A tryptophan in a loop near the C-terminus marks this site on a bacterial Fido domain-containing protein. The site also takes in the N-terminal loop, a short stretch of strand and a largely nonpolar helical surface bordered by charged residues. The binder is a helical minibinder of 82 residues.

Target sequence: MKYPSLEVVLALHEEIIARTGGVSGLRDMALLESALARPQGTFDGRDLYPTLFSKAACLMHSLILNHAFLDGNKRIGVVIAGTLLAMNGYQLEVERQEMVSFALSVAEGKRTVEGIAAWLEAHSKQCWLEES

Starting binder sequence: MKKSAKENQEKLLKILKKDDIDDEDVKEAVKLIFKIFDDYDEDDEDDKKFEDEVIELFKNAEDDEKLSSAVALFLFVIFQRL

The predicted pose of the binder on its target:
Amino acid sequence: MKYPSLEVVLALHEEIIARTGGVSGLRDMALLESALARPQGTFDGRDLYPTLFSKAACLMHSLILNHAFLDGNKRIGVVIAGTLLAMNGYQLEVERQEMVSFALSVAEGKRTVEGIAAWLEAHSKQCWLEES
Amino acid sequence: MKKSAKENQEKLLKILKKDDIDDEDVKEAVKLIFKIFDDYDEDDEDDKKFEDEVIELFKNAEDDEKLSSAVALFLFVIFQRL
Repeated sequence: MKYPSLEVVLALHEEIIARTGGVSGLRDMALLESALARPQGTFDGRDLYPTLFSKAACLMHSLILNHAFLDGNKRIGVVIAGTLLAMNGYQLEVERQEMVSFALSVAEGKRTVEGIAAWLEAHSKQCWLEES
Repeated sequence: MKKSAKENQEKLLKILKKDDIDDEDVKEAVKLIFKIFDDYDEDDEDDKKFEDEVIELFKNAEDDEKLSSAVALFLFVIFQRL
């Protein structure tokens, strides 16, 4: 299982702010590092997020809700979750406006990690790595 | 394809093929990804060849998290059209 690097997340955030506006800057590095590490969390030797889609959902949920950046947390959460899926051979295919609406619902606290995982799985197709 | 689009593609490939990608390389790669996305045409044969080359680098990235993350970001941005 491959995971997005901290360096790419930081560079992506800088570019997102440059393109869309908002206040650049990281409010809390520890909150960012926690969000990036959480998908690999275990309890009693077992993965808390055992599937690719549950890991991607955990990542989206944590990046959006932890508020590690001053601005752009919804956009970063969506793009980095999509990057995790792509790193592991799945392409998220969702119309832009639906993606934005979904991310807002996550930020409003209306979605569980399990609900996000189901949504991501329903909107993703296996691509480029194996048996395609 | 614009000349500047081809130059951006060549610059990105040069970064992705380095033995050791540093933090400044990652910043430049992310900027290039979005510049390339802005001009990308999925029906253009040169753009398609570029995409195929990036996919090949992705298959060979193995344990390099910076390289794997950068390539996967490109693939997501291009296919999702964000």

Every structure here is a model, and whether a mutation strengthens, weakens or maintains binding is decided by computation, not by measurement. Each mutant is built on and compared with the parent sequence, meaning the best design up to that point. Mutations always refer to the binder.

In the starting model, binder helix 2 lays V26, V30 and F34 along the target helix running from E7 to R19, and binder D38 forms a salt bridge with that arginine. Helix 3 reaches target W128, while helix 4 spans the site from the N-terminal loop to the strand.

V30W+F76L is predicted to impair binding severely. In the parent, V30 of helix 2 rests against target A11 and E15, and F76 of helix 4 lies over target V79, G82 and L92. The mutant cannot be placed reliably on the target. Tryptophan may be too large for the first position, and leucine may poorly fill the space that a glycine leaves at the second, but the effects cannot be separated.

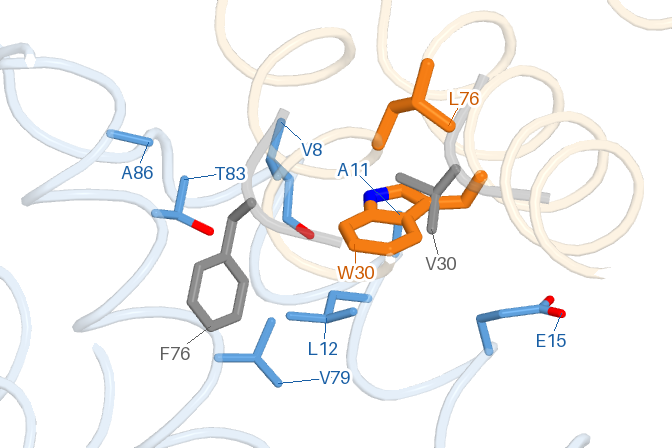
V30W+F76L laid onto the parent pose near target A11, E15 and V79, with old side chains in gray, new ones in orange and target residues in blue. Each close-up shows one of several predicted models, with close polar atoms joined by dashes; the text follows the consensus of the predictions, so the two can differ.

A72K+F79L scores far below the parent sequence. Both positions are in helix 4, where A72 fits against target A86 and M87 and F79 leans on target Q91 and W128. No dependable complex emerges. A long, charged lysine seems ill suited to a nonpolar spot occupied by a methyl group, although the lost aromatic ring could also matter.

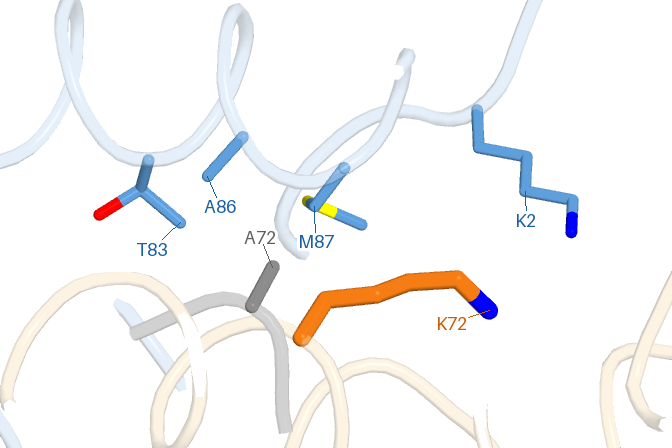
A72K beside target T83, A86 and M87.

For F34M+L73E, the prediction is a large loss of binding. Binder F34 covers target L12, E15 and R19, and L73 meets the same L12 from helix 4. The mutant has no trustworthy binding mode. Putting a carboxylate against a leucine while removing the neighboring ring plausibly disrupts a shared hydrophobic patch.

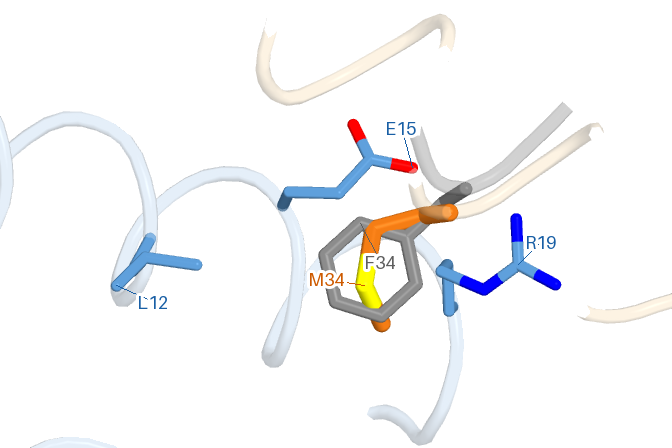
F34M with target L12, E15 and R19.

F58L+A61T is predicted to improve binding. In helix 3, F58 touches target M87, W128 and L129, whereas the leucine keeps only W128, which binder I55 now also contacts. Loop residue 61, previously without a lasting contact, makes a backbone hydrogen bond to target K2. The smaller side chain may let helix 3 settle against the tryptophan, though either mutation could supply the gain. Both enter the parent sequence.

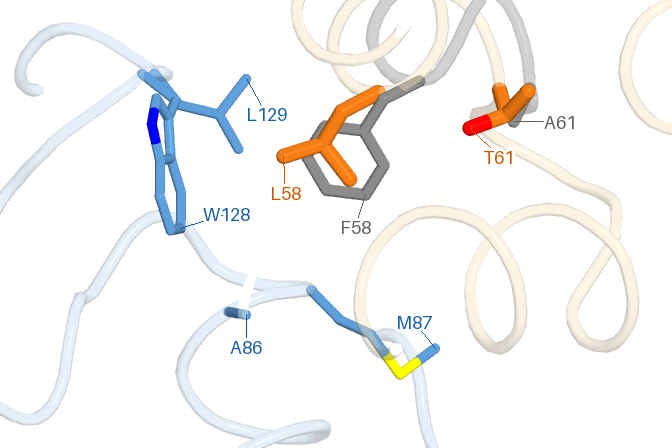
F58L+A61T, shown with target A86, M87, W128 and L129.

E65Q+R81K scores above the parent sequence. E65, in helix 4, only grazes target Y3, S5 and M87. The glutamine hydrogen-bonds to the backbone of target Y3 and P4 and sits against P4 and S5. An amide can donate hydrogen bonds to backbone carbonyls, as a carboxylate cannot, which makes it the likelier contributor. K81, in the terminal loop, gains just a faint contact with target R96. Both mutations are retained.

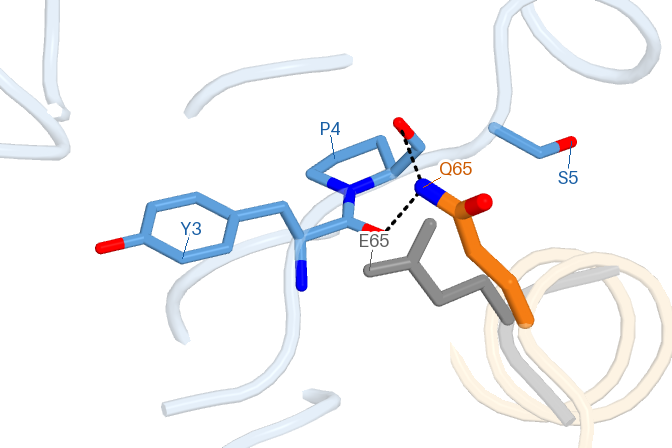
E65Q alongside target Y3, P4 and S5.

L58Q+L73K is predicted to be very harmful. L58, which in the current parent rests on target L129, gives way to a glutamine that hardly reaches it, and K73 loses the leucine's contact with target L12. The binder shifts, bringing its V30 against L12 and breaking the Q65 hydrogen bonds. Both mutations put polar groups against target leucines, a likely cause of the displacement.

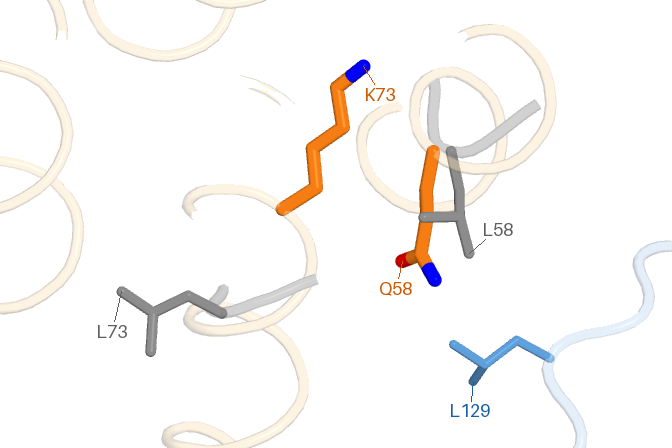
L58Q+L73K near target L129, with the old binder laid onto the new pose.

E10S+S69L falls far below the parent sequence in score. Position 10, in helix 1, stays clear of the target. S69, in helix 4, hydrogen-bonds to the backbone of target S5 and touches V8, and leucine preserves only the V8 contact. The binder moves and loses the Q65 hydrogen bonds, despite new contacts from its L67 to target K2 and M87. A small hydroxyl side chain probably suits this spot, although an indirect effect of E10S is not excluded.

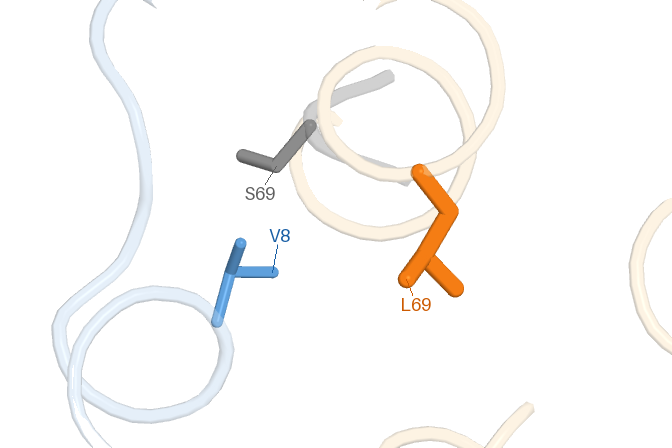
S69L next to target V8, with the old binder laid onto the new pose.

V30L+F76Y is predicted to impair binding greatly. L30 contacts target A11 and L12 instead of A11 and E15, and Y76 remains over target V79 and G82 but loses L92. Binder V26 also leaves target E7, and Q65 lets go of target P4. These chemically modest changes thus seem to disturb the fit well beyond their own positions.

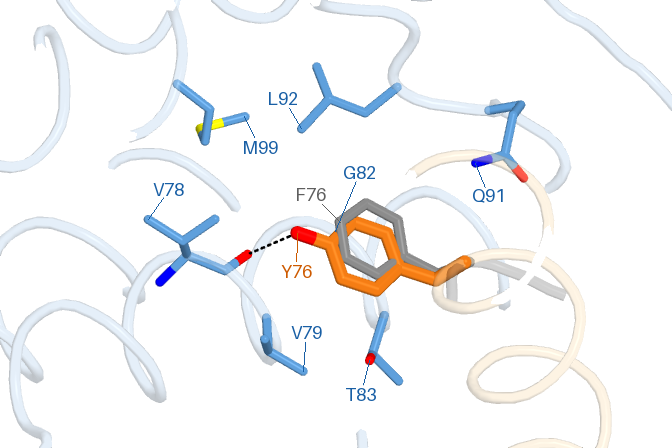
F76Y among target V79, G82, T83 and L92.

S68I+L82Q scores far worse than the parent sequence. S68, in helix 4, lightly brushes target K2 and M87, whereas isoleucine just reaches V8. At the binder's C-terminus, the backbone hydrogen bond to target R96 fades to a marginal contact. The binder is displaced and Q65 again loses its hydrogen bonds. A branched, nonpolar residue may fit badly beside the target's N-terminal loop, but the pair does not establish this.

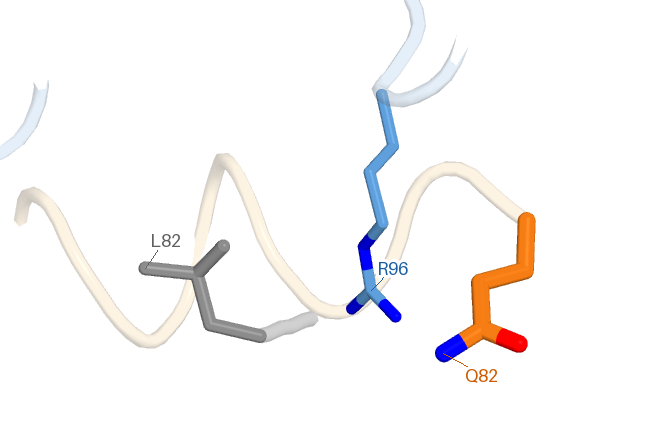
L82Q by target R96, with the old binder laid onto the new pose.

With I55N+Q80L, predicted binding drops sharply. I55 in helix 3 lies against target W128, and Q80 in helix 4 against target M99. Neither replacement keeps a stable contact, and Q65 loses its hold on target P4. Asparagine offers the indole little nonpolar surface, and leucine may lack the reach of glutamine.

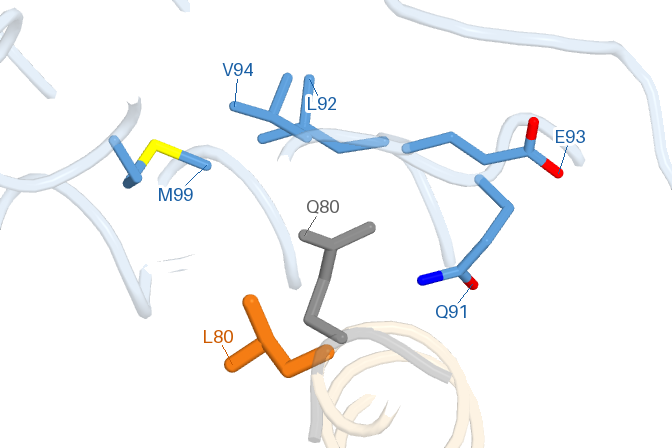
Q80L with target L92, V94 and M99.

F37L+F76Y is predicted to be harmless, scoring about level with the parent sequence, which is kept. Position 37 in helix 2 gives up a slight contact with target R19, and the L82 hydrogen bond to target R96 disappears. Here Y76 maintains the phenylalanine's contacts with target V79, G82 and L92. Tyrosine can evidently be accommodated, which points to V30L as the more likely problem in the earlier pairing.

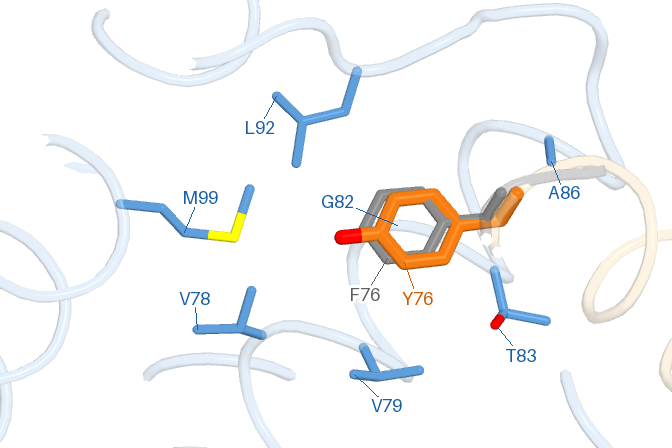
F76Y in the setting of target V79, G82, A86 and L92.

F37W+L75F is predicted to be strongly harmful. W37, like the phenylalanine, only skims target R19. In helix 4, F75 keeps the leucine's contact with target W128 and adds C127. Elsewhere, binder S69 gains target M87 and binder F79 loses target E93. These small differences do not explain so large a drop.

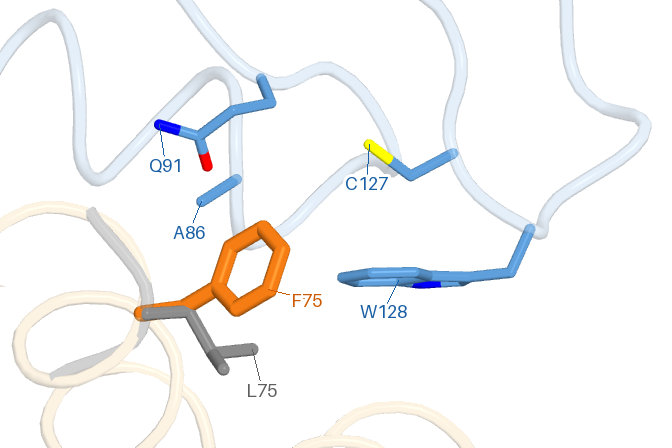
L75F beside target C127 and W128.

L58D+F76I scores far beneath the parent sequence. It replaces the leucine touching target L129 with a charged residue, and the ring over target V79, G82 and L92 with a β-branched one. The mutant finds no convincing position on the target. Either loss could be responsible, and the result echoes the earlier mutants with a polar residue at 58 or an aliphatic one at 76.

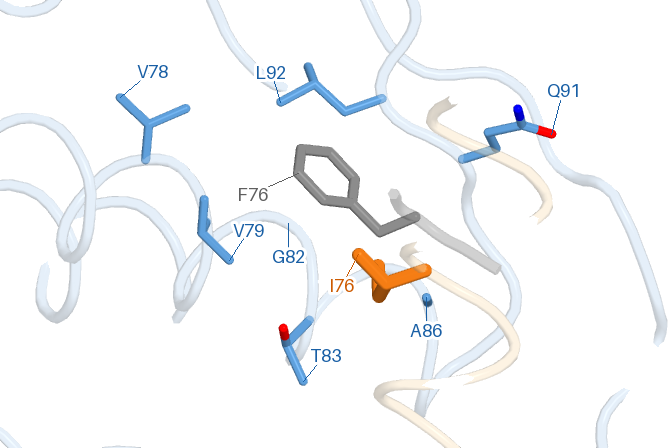
F76I with target V79, G82 and L92.

A72G+Q80M is predicted to be helpful. A72 sits against target T83, A86 and M87, which glycine scarcely touches. M80 keeps the contact with target M99 and adds V94, while binder L58 gains target M87 and the L82 hydrogen bond to target R96 is lost. Methionine is nonpolar like the leucine tried here before, but its longer, flexible chain may reach farther. Glycine may ease a tight fit, or may simply be tolerated. Both are carried forward.

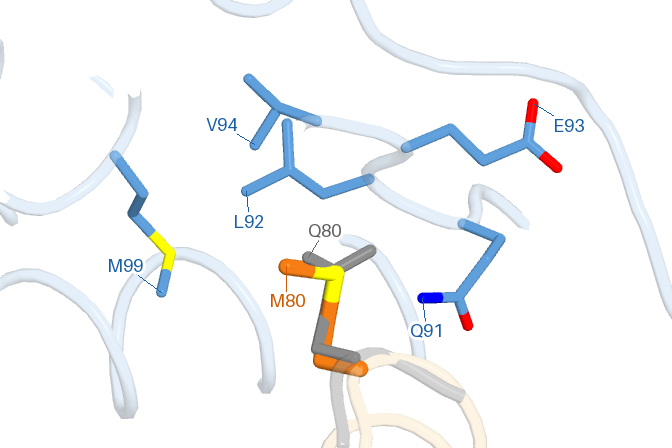
Q80M near target V94 and M99.

K31H+F34E+S68Y+F76T is predicted to impair binding drastically. In the parent, K31 of helix 2 is at the fringe of target E15 and S68 touches target K2, while F34 and F76 cover the patches around target L12 and G82. The modelled complex is too uncertain to interpret. Exchanging both phenylalanines for polar residues is a plausible cause, but no single mutation can be blamed.

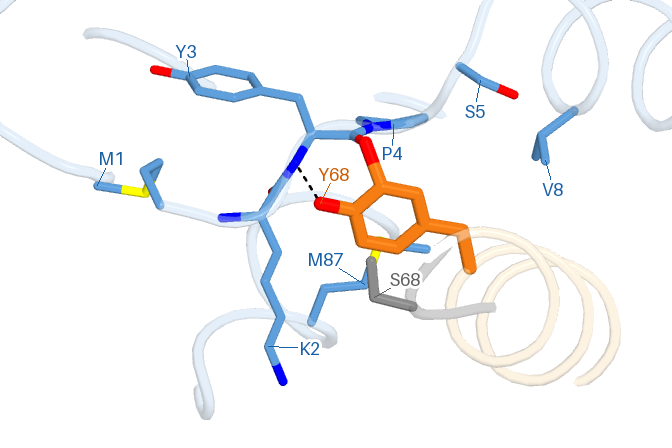
S68Y with target K2, Y3, P4 and M87.

V26I+S68E+F79K+L82Q outscores the parent sequence. I26 keeps the valine's contacts with target E7 and V8, offering a little more nonpolar surface. E68 stays against target K2 and adds a salt bridge to it, the clearest new interaction, though its share of the gain is unknown. K79 retains target Q91 but not E93, Q82 has no persistent contact, and binder K59 leaves target L129. That F79K and L82Q are tolerated casts more suspicion on A72K and S68I in the earlier pairs. All four mutations join the parent sequence.

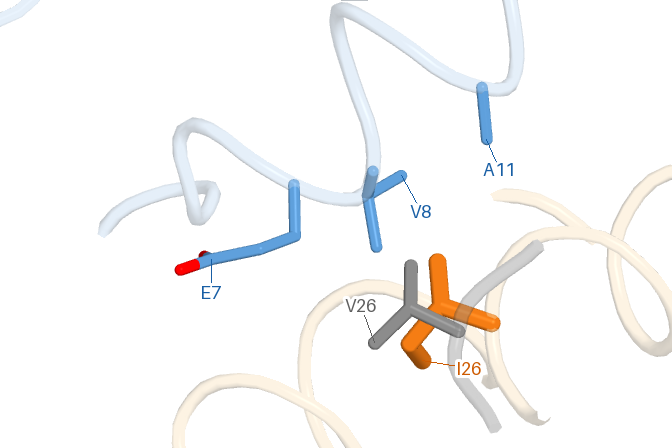
V26I against target E7, V8 and A11.

V30W+Q65I+G72Y+V77I scores far below the parent sequence. No reliable placement is obtained, so only the parent's contacts offer clues. Isoleucine cannot make the Q65 side-chain hydrogen bonds to the target's Y3 and P4 backbone. Large rings replace V30, beside target A11 and E15, and G72, facing target T83, A86 and M87, and may crowd both spots. V77, in helix 4, has no regular target contact.

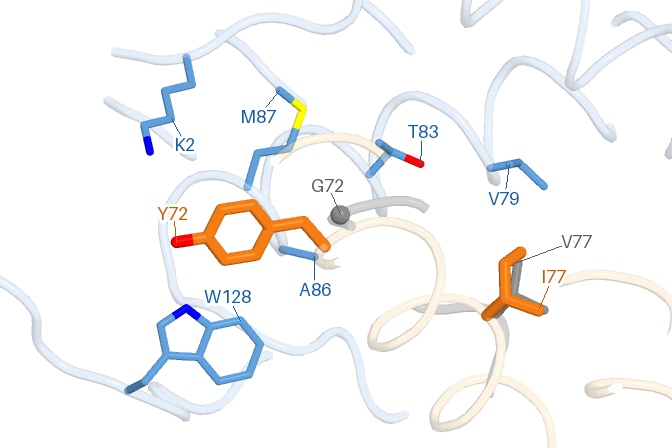
G72Y+V77I, shown with target V79, T83, A86 and M87.

The best design overall carries V26I+F58L+A61T+E65Q+S68E+A72G+F79K+Q80M+R81K+L82Q. It scores far above the starting binder, and its interface is modelled with confidence.

Final binder sequence: MKKSAKENQEKLLKILKKDDIDDEDIKEAVKLIFKIFDDYDEDDEDDKKFEDEVIELLKNTEDDQKLESAVGLFLFVIKMKQ

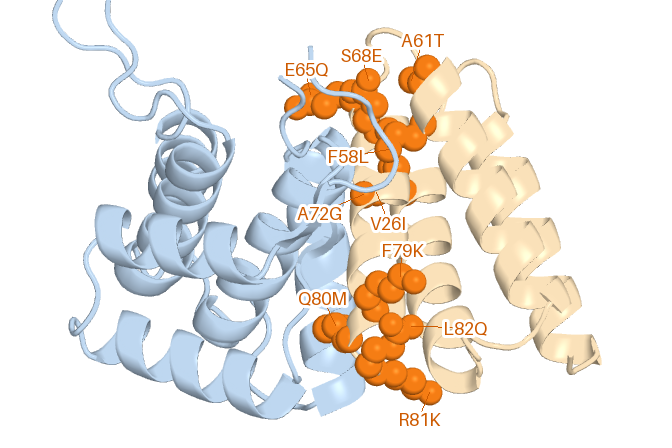
The final complex, with the target in pale blue, the binder in pale orange and side chains that differ from the start as orange spheres.

Because every mutant combines mutations, the preferences of individual positions remain inferences. The predictions favor a nonpolar center, with an aromatic ring at binder position 76 over target V79, G82 and L92, and with F34 and L73 covering target L12. Along that same target helix, they favor valine or isoleucine at 26 and valine at 30, with D38 paired to target R19. Around target W128 and L129, aliphatic residues at binder positions 55, 58 and 75 fare well. Methionine at 80 accompanies a predicted gain, although its contacts do not persist in the final model.

At the target's N-terminal loop, the predictions favor polar partners: binder Q65 and S69 for the exposed backbone, and E68 for the charge of target K2. Binder position 72 is best kept as small as glycine or alanine, while 79 and 82 accept polar residues. The predictions argue against bulk at 30 or 72, polar or charged residues at 34, 55, 58 or 73, loss of the ring at 76, and nonpolar replacements at 65, 68 or 69.